Designing a minibinder for shikimate kinase

Our target is shikimate kinase from Alphaproteobacteria, an enzyme in the pathway to aromatic amino acids. The site is mostly helical, with alanines, glycines and phenylalanines among charged residues.

Here is the target: MTLPEKKDVNPDPQAALNLETPPALPYATRSIVLVGMMGAGKTTVGRRLASAMRLPFCDTDAEIEAAAGCSIADFFEKFGEPAFRDGERKVITRLLEGPRQVLATGGGAFIDPDTRARIKSIGLSIWLRADVDVLLKRVMKRHTRPLLKKGDPRETILRLIDQRYPIYAEADIVLDTIDGPHDAMVVGIQSAIAAFLKDHP

And here is our starting design, a helical minibinder of 74 residues: MSEERRRRREEASRNIDEIFRVFAEEIGDPERARRILSRMIRFIFSFSDEIAYKLIREASKNPRRFLRRVLASL

Modelled complex:
């Protein structure tokens, strides 16, 4: 009995032009990938979601920084952003190909087109959408010194929102974050996942 | 070119062995130390070999600091 994969490379030009791909992994088996702005709560919500779903949790920025022995900002300075994005894509790809888990990703991960394509192909992406007030509150809380040396922090966040939100909108699920109990957000995410899986078996 | 690549790989191997010795001593469990270090090495080699070798060399200069950062990320 021979697997039909060699028949899938049939030179029929219409099949190639139709762009029909082999069946993707069922969404129910895919790792869950949280995307969105820094300050949207991806790590905190992601860790609690993983616990509620009895899945492992990984913060990809934290793992990369631990492995590199330096901050992402230091990595950019030493090696450049393109090298970081290439490695980040490979890290995320490997994690997605491994056992099912919840991943919190950095704000720039889903912005990268190649990383976004990988996540779309073998993950289940959830955009934790936050408005400017939520993001500003959380960014200011994290830093006691001026968070941005230049310009108004609110204006900077609004610019990033304008640039990034059209791209984050390509996630499989979009959920608005609330400035409230994280448990309510986790329940909301689980409900959204269940509804999505019902519509995308 | 092949000789230079072999030399860099051999240096990285020695540096990894040094990091492992420190991890095993500090954790007190060589199997757990091996699992943790192997996970980190896999992440490091997601970057180009040139970058990976530099990162390993830097980690080997202060393996205890590297371990503290790794444990904090768990």
């Amino acid at each position: 009995m021979t697997l039909p994969e060699k028949k899938d490379v049939n030179p029929d030009p219409q099949a190639a032009l139709n762009l029909e791909t082999p069946p993707a992994l069922p969404y129910a088996t895919r790792s869950i990938v949280l995307v969105g702005m820094m300050g949207a709560g991806k790590t905190t919500v992601g860790r609690r979601l993983a616990s509620a779903m009895r899945l492992p949790f990984c913060d990809t920025d934290a793992e990369i920084e631990a492995a590199a022995g330096c901050s992402i900002a230091d990595f950019f300075e030493k090696f450049g952003e393109p090298a970081f994005r290439d490695g980040e894509r490979k890290v995320i790809t490997r994690l997605l190909e491994g056992p099912r888990q919840v991943l919190a990703t950095g704000g720039g991960a889903f912005i990268d087109p190649d990383t976004r394509a990988r996540i779309k192909s073998i993950g289940l992406s959830i955009w934790l959408r936050a408005d400017v007030d939520v993001l500003l509150k959380r960014v200011m809380k994290r830093h006691t010194r001026p968070l941005l040396k230049k310009g108004d922090p609110r204006e900077t966040i609004l610019r990033l929102i304008d640039q990034r939100y059209p791209i984050y909108a390509e996630a499989d699920i979009v959920l608005d974050t609330i400035d409230g109990p994280h448990d309510a957000m986790v329940v909301g995410i689980q409900s959204a996942i269940a509804a999505f899986l019902k519509d995308h078996p | 070119m092949s000789e230079e690549r072999r030399r860099r790989r051999e240096e990285a191997s020695r540096n990894i062995d040094e990091i492992f010795r420190v991890f095993a001593e500090e954790i007190g469990d060589p199997e757990r130390a091996r699992r943790i270090l192997s996970r980190m090495i896999r992440f490091i080699f997601s970057f180009s070999d040139e970058i990976a070798y530099k990162l390993i060399r830097e980690a080997s200069k202060n393996p205890r600091r590297f371990l503290r950062r790794v444990l904090a990320s768990l």

All the structures and outcomes we discuss are computed rather than measured. Each candidate makes one or more swaps in the best binder so far, which we call the reference, and is compared with it.

1. We begin with I51L, a large predicted loss. In the binder's third helix, I51 rests against the target's F75 and F79, and with leucine there is no reliable pose. The two side chains are equally large and similarly hydrophobic, so their branching probably matters.

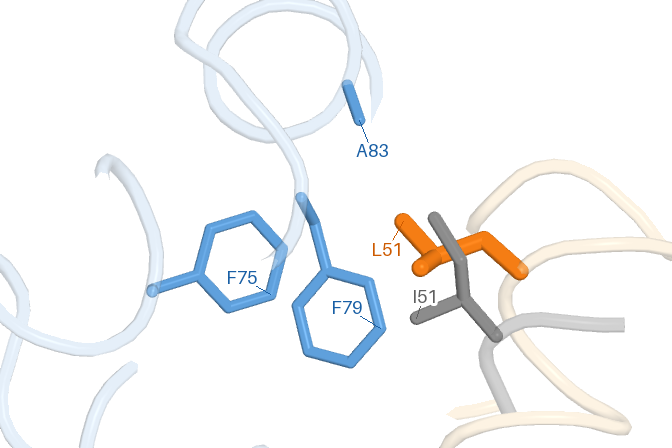
I51L, with the old side chain gray, the new one orange, and target F75, F79 and A83 blue. Throughout, dashed lines are the polar contacts of just the one model drawn; a bond that most other predictions lack is treated as absent in the text.

2. V70F is predicted to be very damaging. The valine, in the binder's fourth helix, only grazes target A66, yet phenylalanine leaves the binder's placement uncertain. There may be no room for a ring.

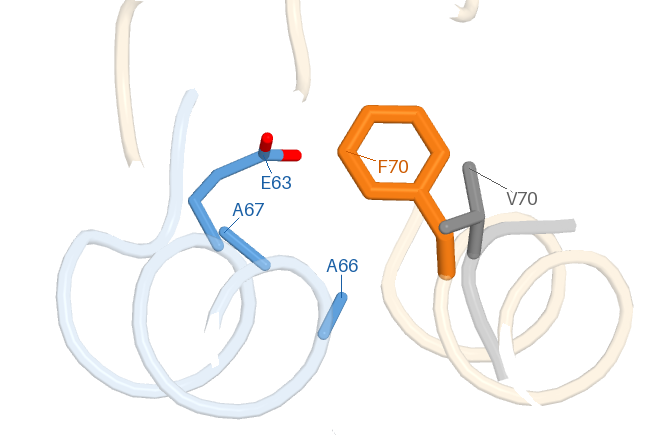
V70F, overlaid on the reference pose, near target E63, A66 and A67.

3. Next door, R69Y is predicted to destabilize the complex severely. The arginine lies against G69 in a target loop, while the tyrosine variant finds no dependable position. A flexible, charged chain may suit this exposed backbone better than a rigid ring.

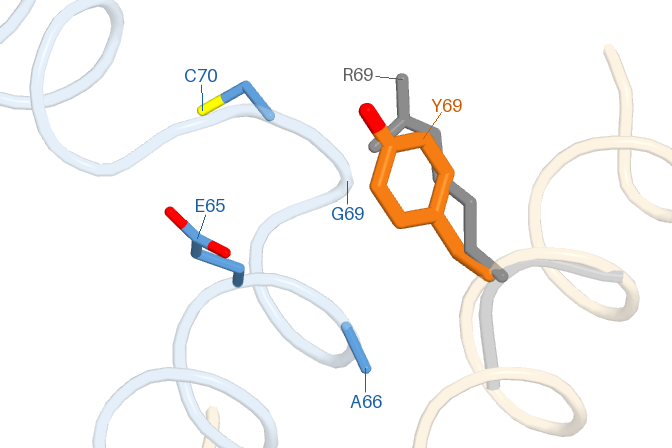
R69Y on the reference pose, beside target A66 and G69.

4. R39K, M40G and F47H together bring a heavy predicted loss. In the reference, binder R39 forms a salt bridge with target E63, M40 covers target A67, and the loop residue F47 meets target F75 and G87. No convincing complex remains. Glycine could loosen the second helix, and histidine is more polar than phenylalanine, but we cannot separate the effects.

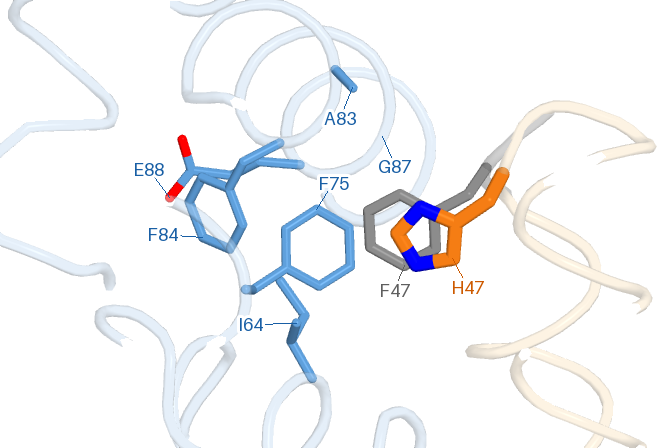
F47H on the reference pose, among target I64, F75, F84 and G87.

5. L55E is predicted to be strongly deleterious. From the third helix, the leucine contacts target A68 and F79. Burying a charge against these nonpolar residues is probably costly, which could explain why the variant has no clear pose.

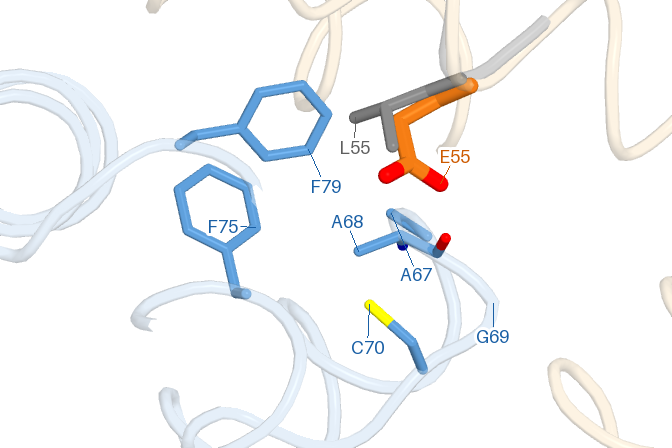
L55E on the reference pose, with target A68, F75 and F79.

6. At the same position, L55F gives a large predicted loss. Leucine's fit against target A68 and F79 again gives way to an uncertain placement. Being hydrophobic is apparently not enough, and size and shape seem to count too.

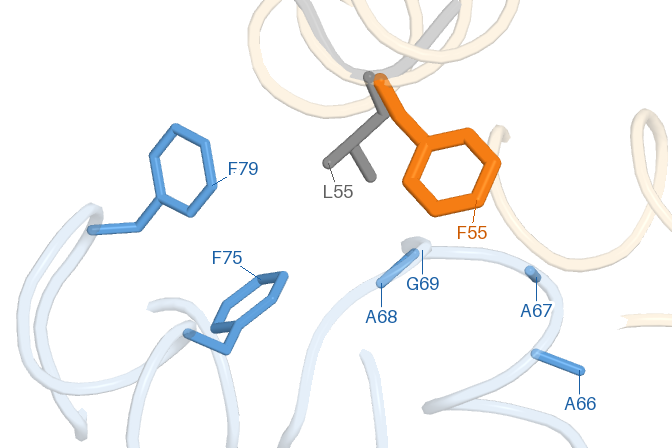
L55F on the reference pose, near target A68 and F79.

7. Combining M40F, S46R and L55R is predicted to be very harmful. The original side chains touch target A67, hydrogen-bond to target R94, and cover target A68 and F79, respectively. The new ones cannot be placed reliably. Crowding or misplaced positive charge could be responsible.

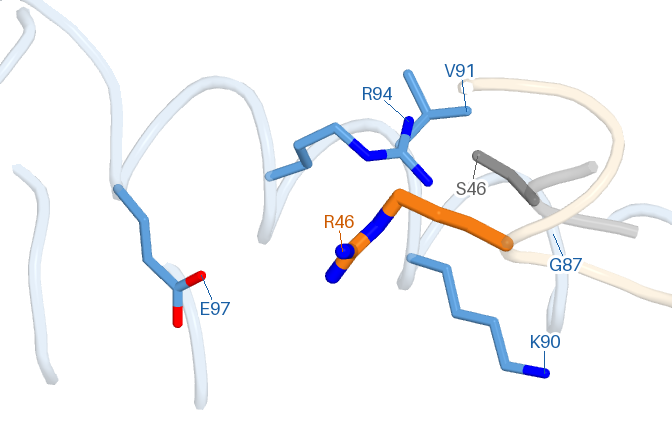
S46R on the reference pose, facing target K90, V91 and R94.

8. With R39I, I51Y and R69Y, the predicted loss is steep. Isoleucine cannot keep the salt bridge to target E63, and tyrosines replace the side chains resting on target F75, F79 and G69. The pose is doubtful, and R69Y alone already has that effect, so we learn little about its companions.

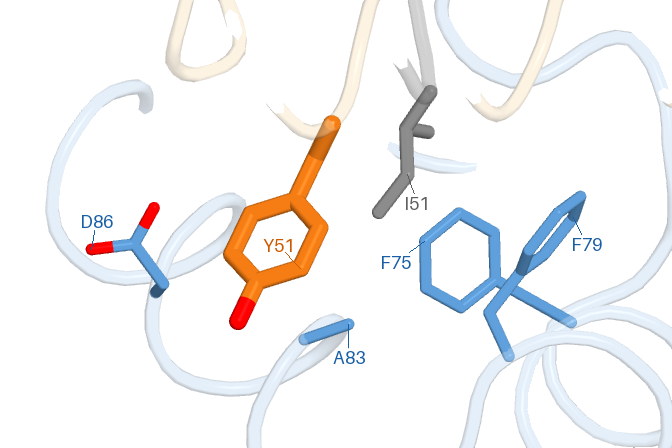
I51Y with target F75, F79, A83 and D86.

9. F47Y is predicted to destabilize the complex greatly. It adds just a hydroxyl to the ring lying against target F75 and G87, yet no trustworthy pose results. That hydroxyl may lack either space or a hydrogen-bond partner.

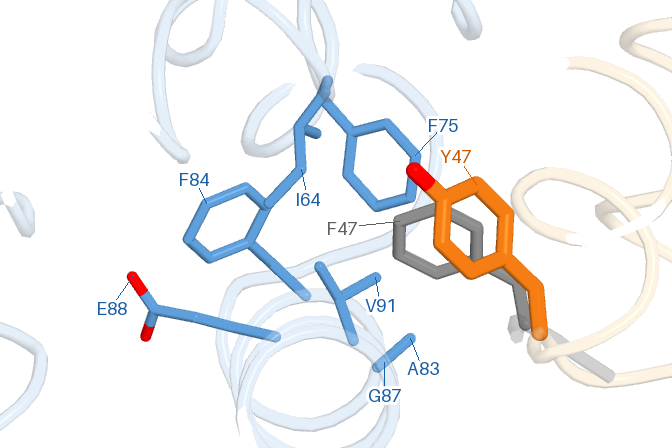
F47Y on the reference pose, among target I64, F75, F84 and G87.

10. Now take I44E, S46T and F66Y, predicted to be highly damaging. Binder I44 sits on target A67, S46 hydrogen-bonds to target R94, and binder F66 brushes target A66 and A67. The variant's arrangement is unresolved. A charge beside A67 is one plausible cause, though it is not tested alone.

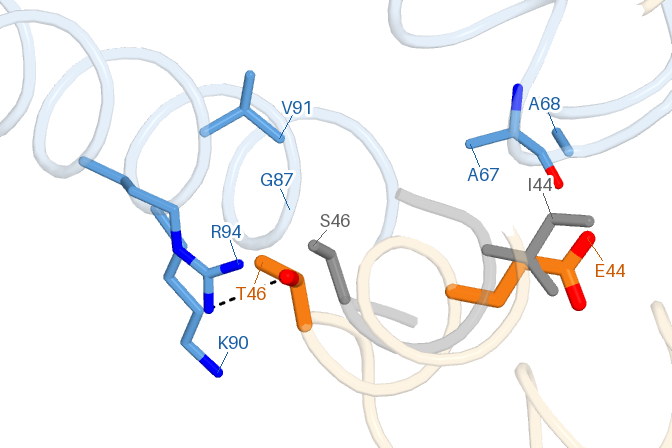
S46T and I44E with target A67, A68, G87 and R94.

11. R42E on its own is a major predicted loss. In the second helix, binder R42 makes a backbone hydrogen bond with target R94, and after the swap no pose is reliable. The contacts do not explain this, since glutamate might be expected to suit a neighboring arginine.

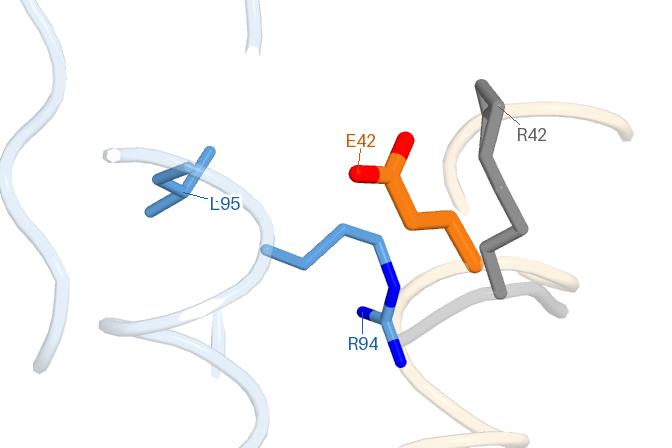
R42E on the reference pose, beside target R94 and L95.

12. F43Y, K54R and L55A are predicted to be severely deleterious together. Binder F43 lies across target E63, V91 and L95, K54 skims target F79, and L55 meets target A68 and F79. An added hydroxyl or lost nonpolar bulk might explain why this candidate lacks a clear placement.

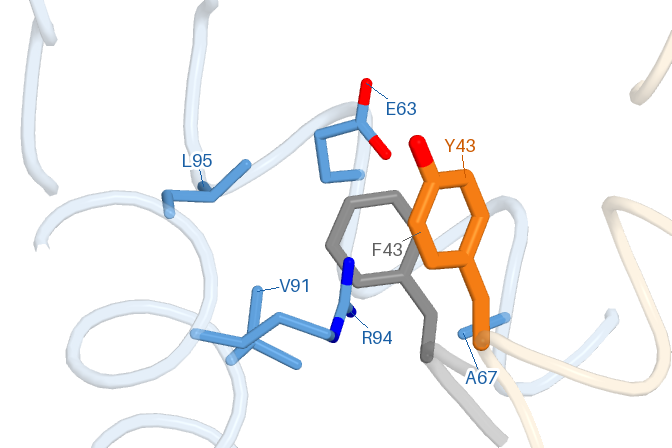
F43Y with target E63, V91, R94 and L95.

13. S73V is a large predicted gain. In the fourth helix, serine scarcely reaches target A62, E63 and A66, whereas valine nestles against all three, probably because its methyl groups fill the space over the small alanines. Elsewhere, binder R42, F43 and S46 gain packing on target R94, I64 and G87, respectively, while R69 loses its packing on target G69. This candidate becomes the reference.

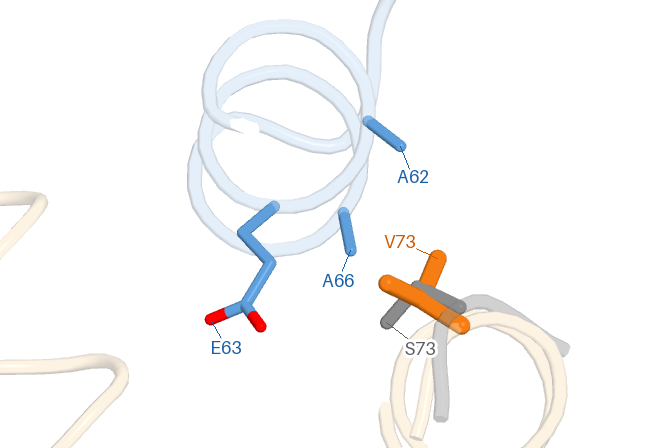
S73V with target A62, E63 and A66.

14. On this new background, R42E is predicted to be very harmful. The arginine now packs against target R94 as well as making the backbone hydrogen bond, and glutamate again leaves the pose uncertain. Having V73 in the binder is not enough to offset this swap.

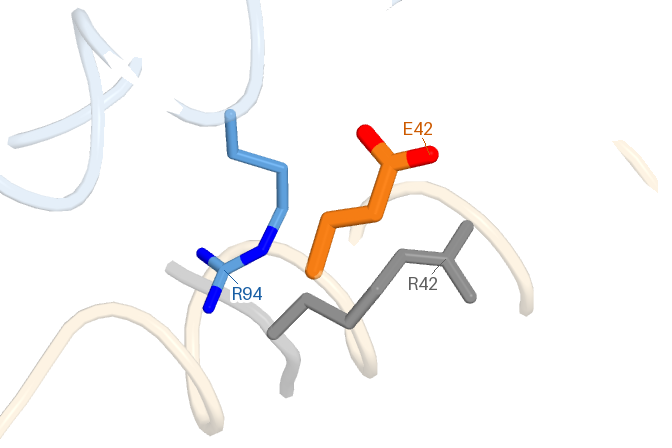
R42E on the reference pose, next to target R94.

15. For R39I, R69V and V70I, we get a large predicted loss. The swaps remove the arginines that form a salt bridge with target E63 and a hydrogen bond to the backbone of target G69, and enlarge a side chain grazing target A66. No dependable pose emerges, perhaps because nonpolar side chains cannot replace those polar links.

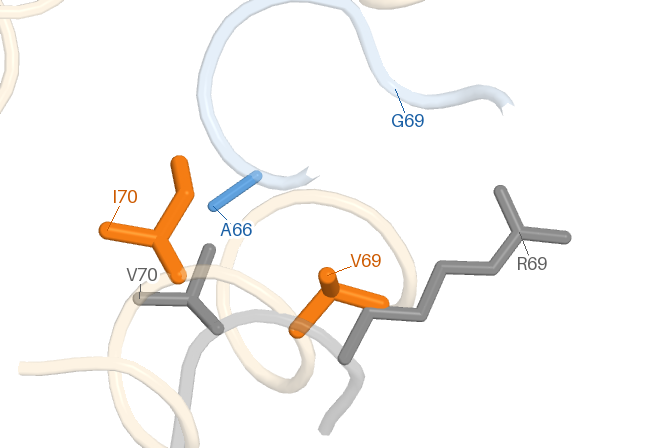
R69V and V70I with target A66 and G69.

16. M40A, R42E and F43I together are predicted to be beneficial. Binder A40 only brushes target A67, where methionine made fuller contact. I43 keeps phenylalanine's contacts with target E63 and I64 but trades V91 and L95 for A67. E42 retains both the backbone hydrogen bond and the packing with target R94, and binder R69 gains packing on target A66 and G69. The smaller neighbors may let the second helix settle in a way that accommodates glutamate, but no single swap can take the credit. All three enter the reference.

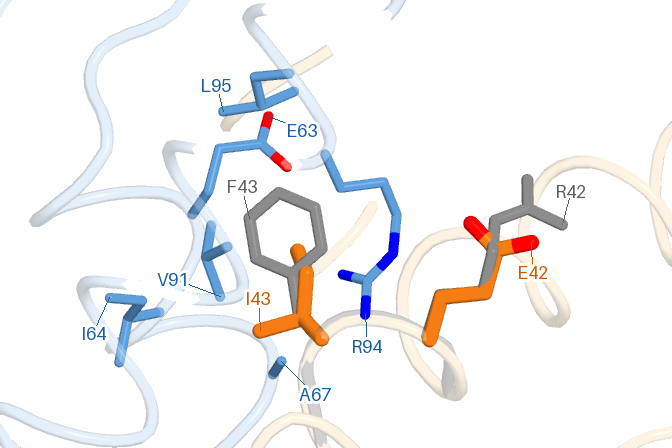
F43I and R42E with target E63, I64, A67 and R94.

17. A40V, I43T and F47V are predicted to destabilize the complex sharply. In the reference, A40 grazes target A67, I43 contacts target E63, I64 and A67, and F47 spans target I64, F75, F84 and G87. The variant has no convincing pose. Valine is probably too short to replace that ring, and threonine adds polarity, though their effects are entangled.

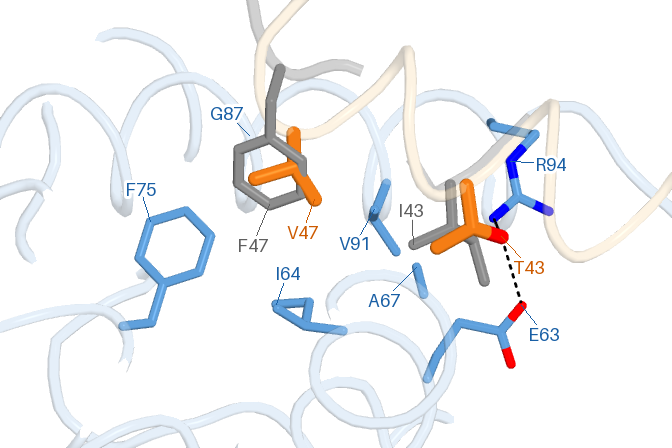
F47V and I43T with target E63, I64, A67, F75 and G87.

18. R5E, E50P and F66W are predicted to be neutral overall. Binder positions 5 and 50, in the first and third helices, make no lasting target contact before or after. Tryptophan keeps phenylalanine's packing on target A67 and adds hydrogen bonding to the backbone of A66 and A67. Binder E42 gains a salt bridge with target R94 and L74 meets target E63, but R69 loses its packing on target A66 and G69. These changes may cancel out, and the reference stays as it is.

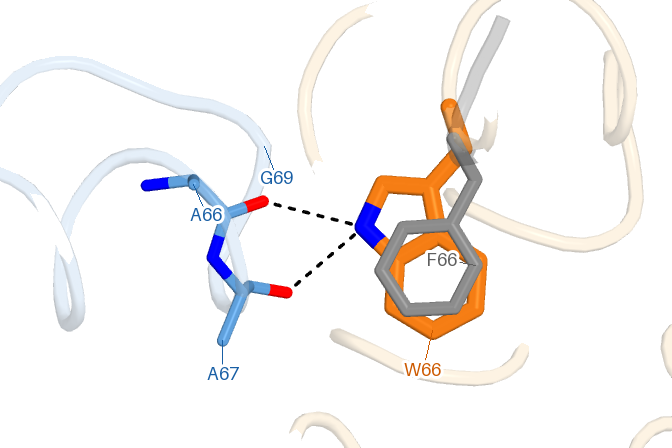
F66W with target A66, A67 and G69.

The best design overall is therefore candidate 16, carrying M40A, R42E, F43I and S73V. It has a confidently modelled interface and represents a large predicted gain over the start.

Here is its sequence: MSEERRRRREEASRNIDEIFRVFAEEIGDPERARRILSRAIEIIFSFSDEIAYKLIREASKNPRRFLRRVLAVL

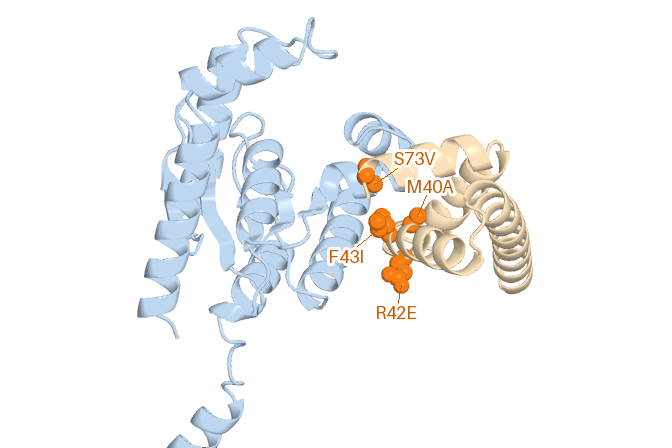
The final complex, with the target pale blue, the binder pale orange, and side chains that differ from the start as orange spheres.

So what does this target want? The predictions favor closely fitted nonpolar side chains along the target helix that includes A62 through A68. Valine at binder position 73 is the clearest case, joined by I43, I44 and F66. Around the target's phenylalanines, they favor F47, I51 and L55 in the binder, where even similar replacements fare poorly.

For polar contacts, the preferred model keeps binder R39 paired with target E63 and S46 hydrogen-bonded to target R94, with arginine at binder position 69 beside the target loop. Glutamate at binder position 42 is favored only in the company of A40 and I43.

The predictions argue against rings at binder positions 55, 69 and 70, a charge at 55, a hydroxyl on the ring at 47, and altered branching at 51. Above all, they favor matching each side chain's shape to its patch of target, and judging each swap alongside its neighbors.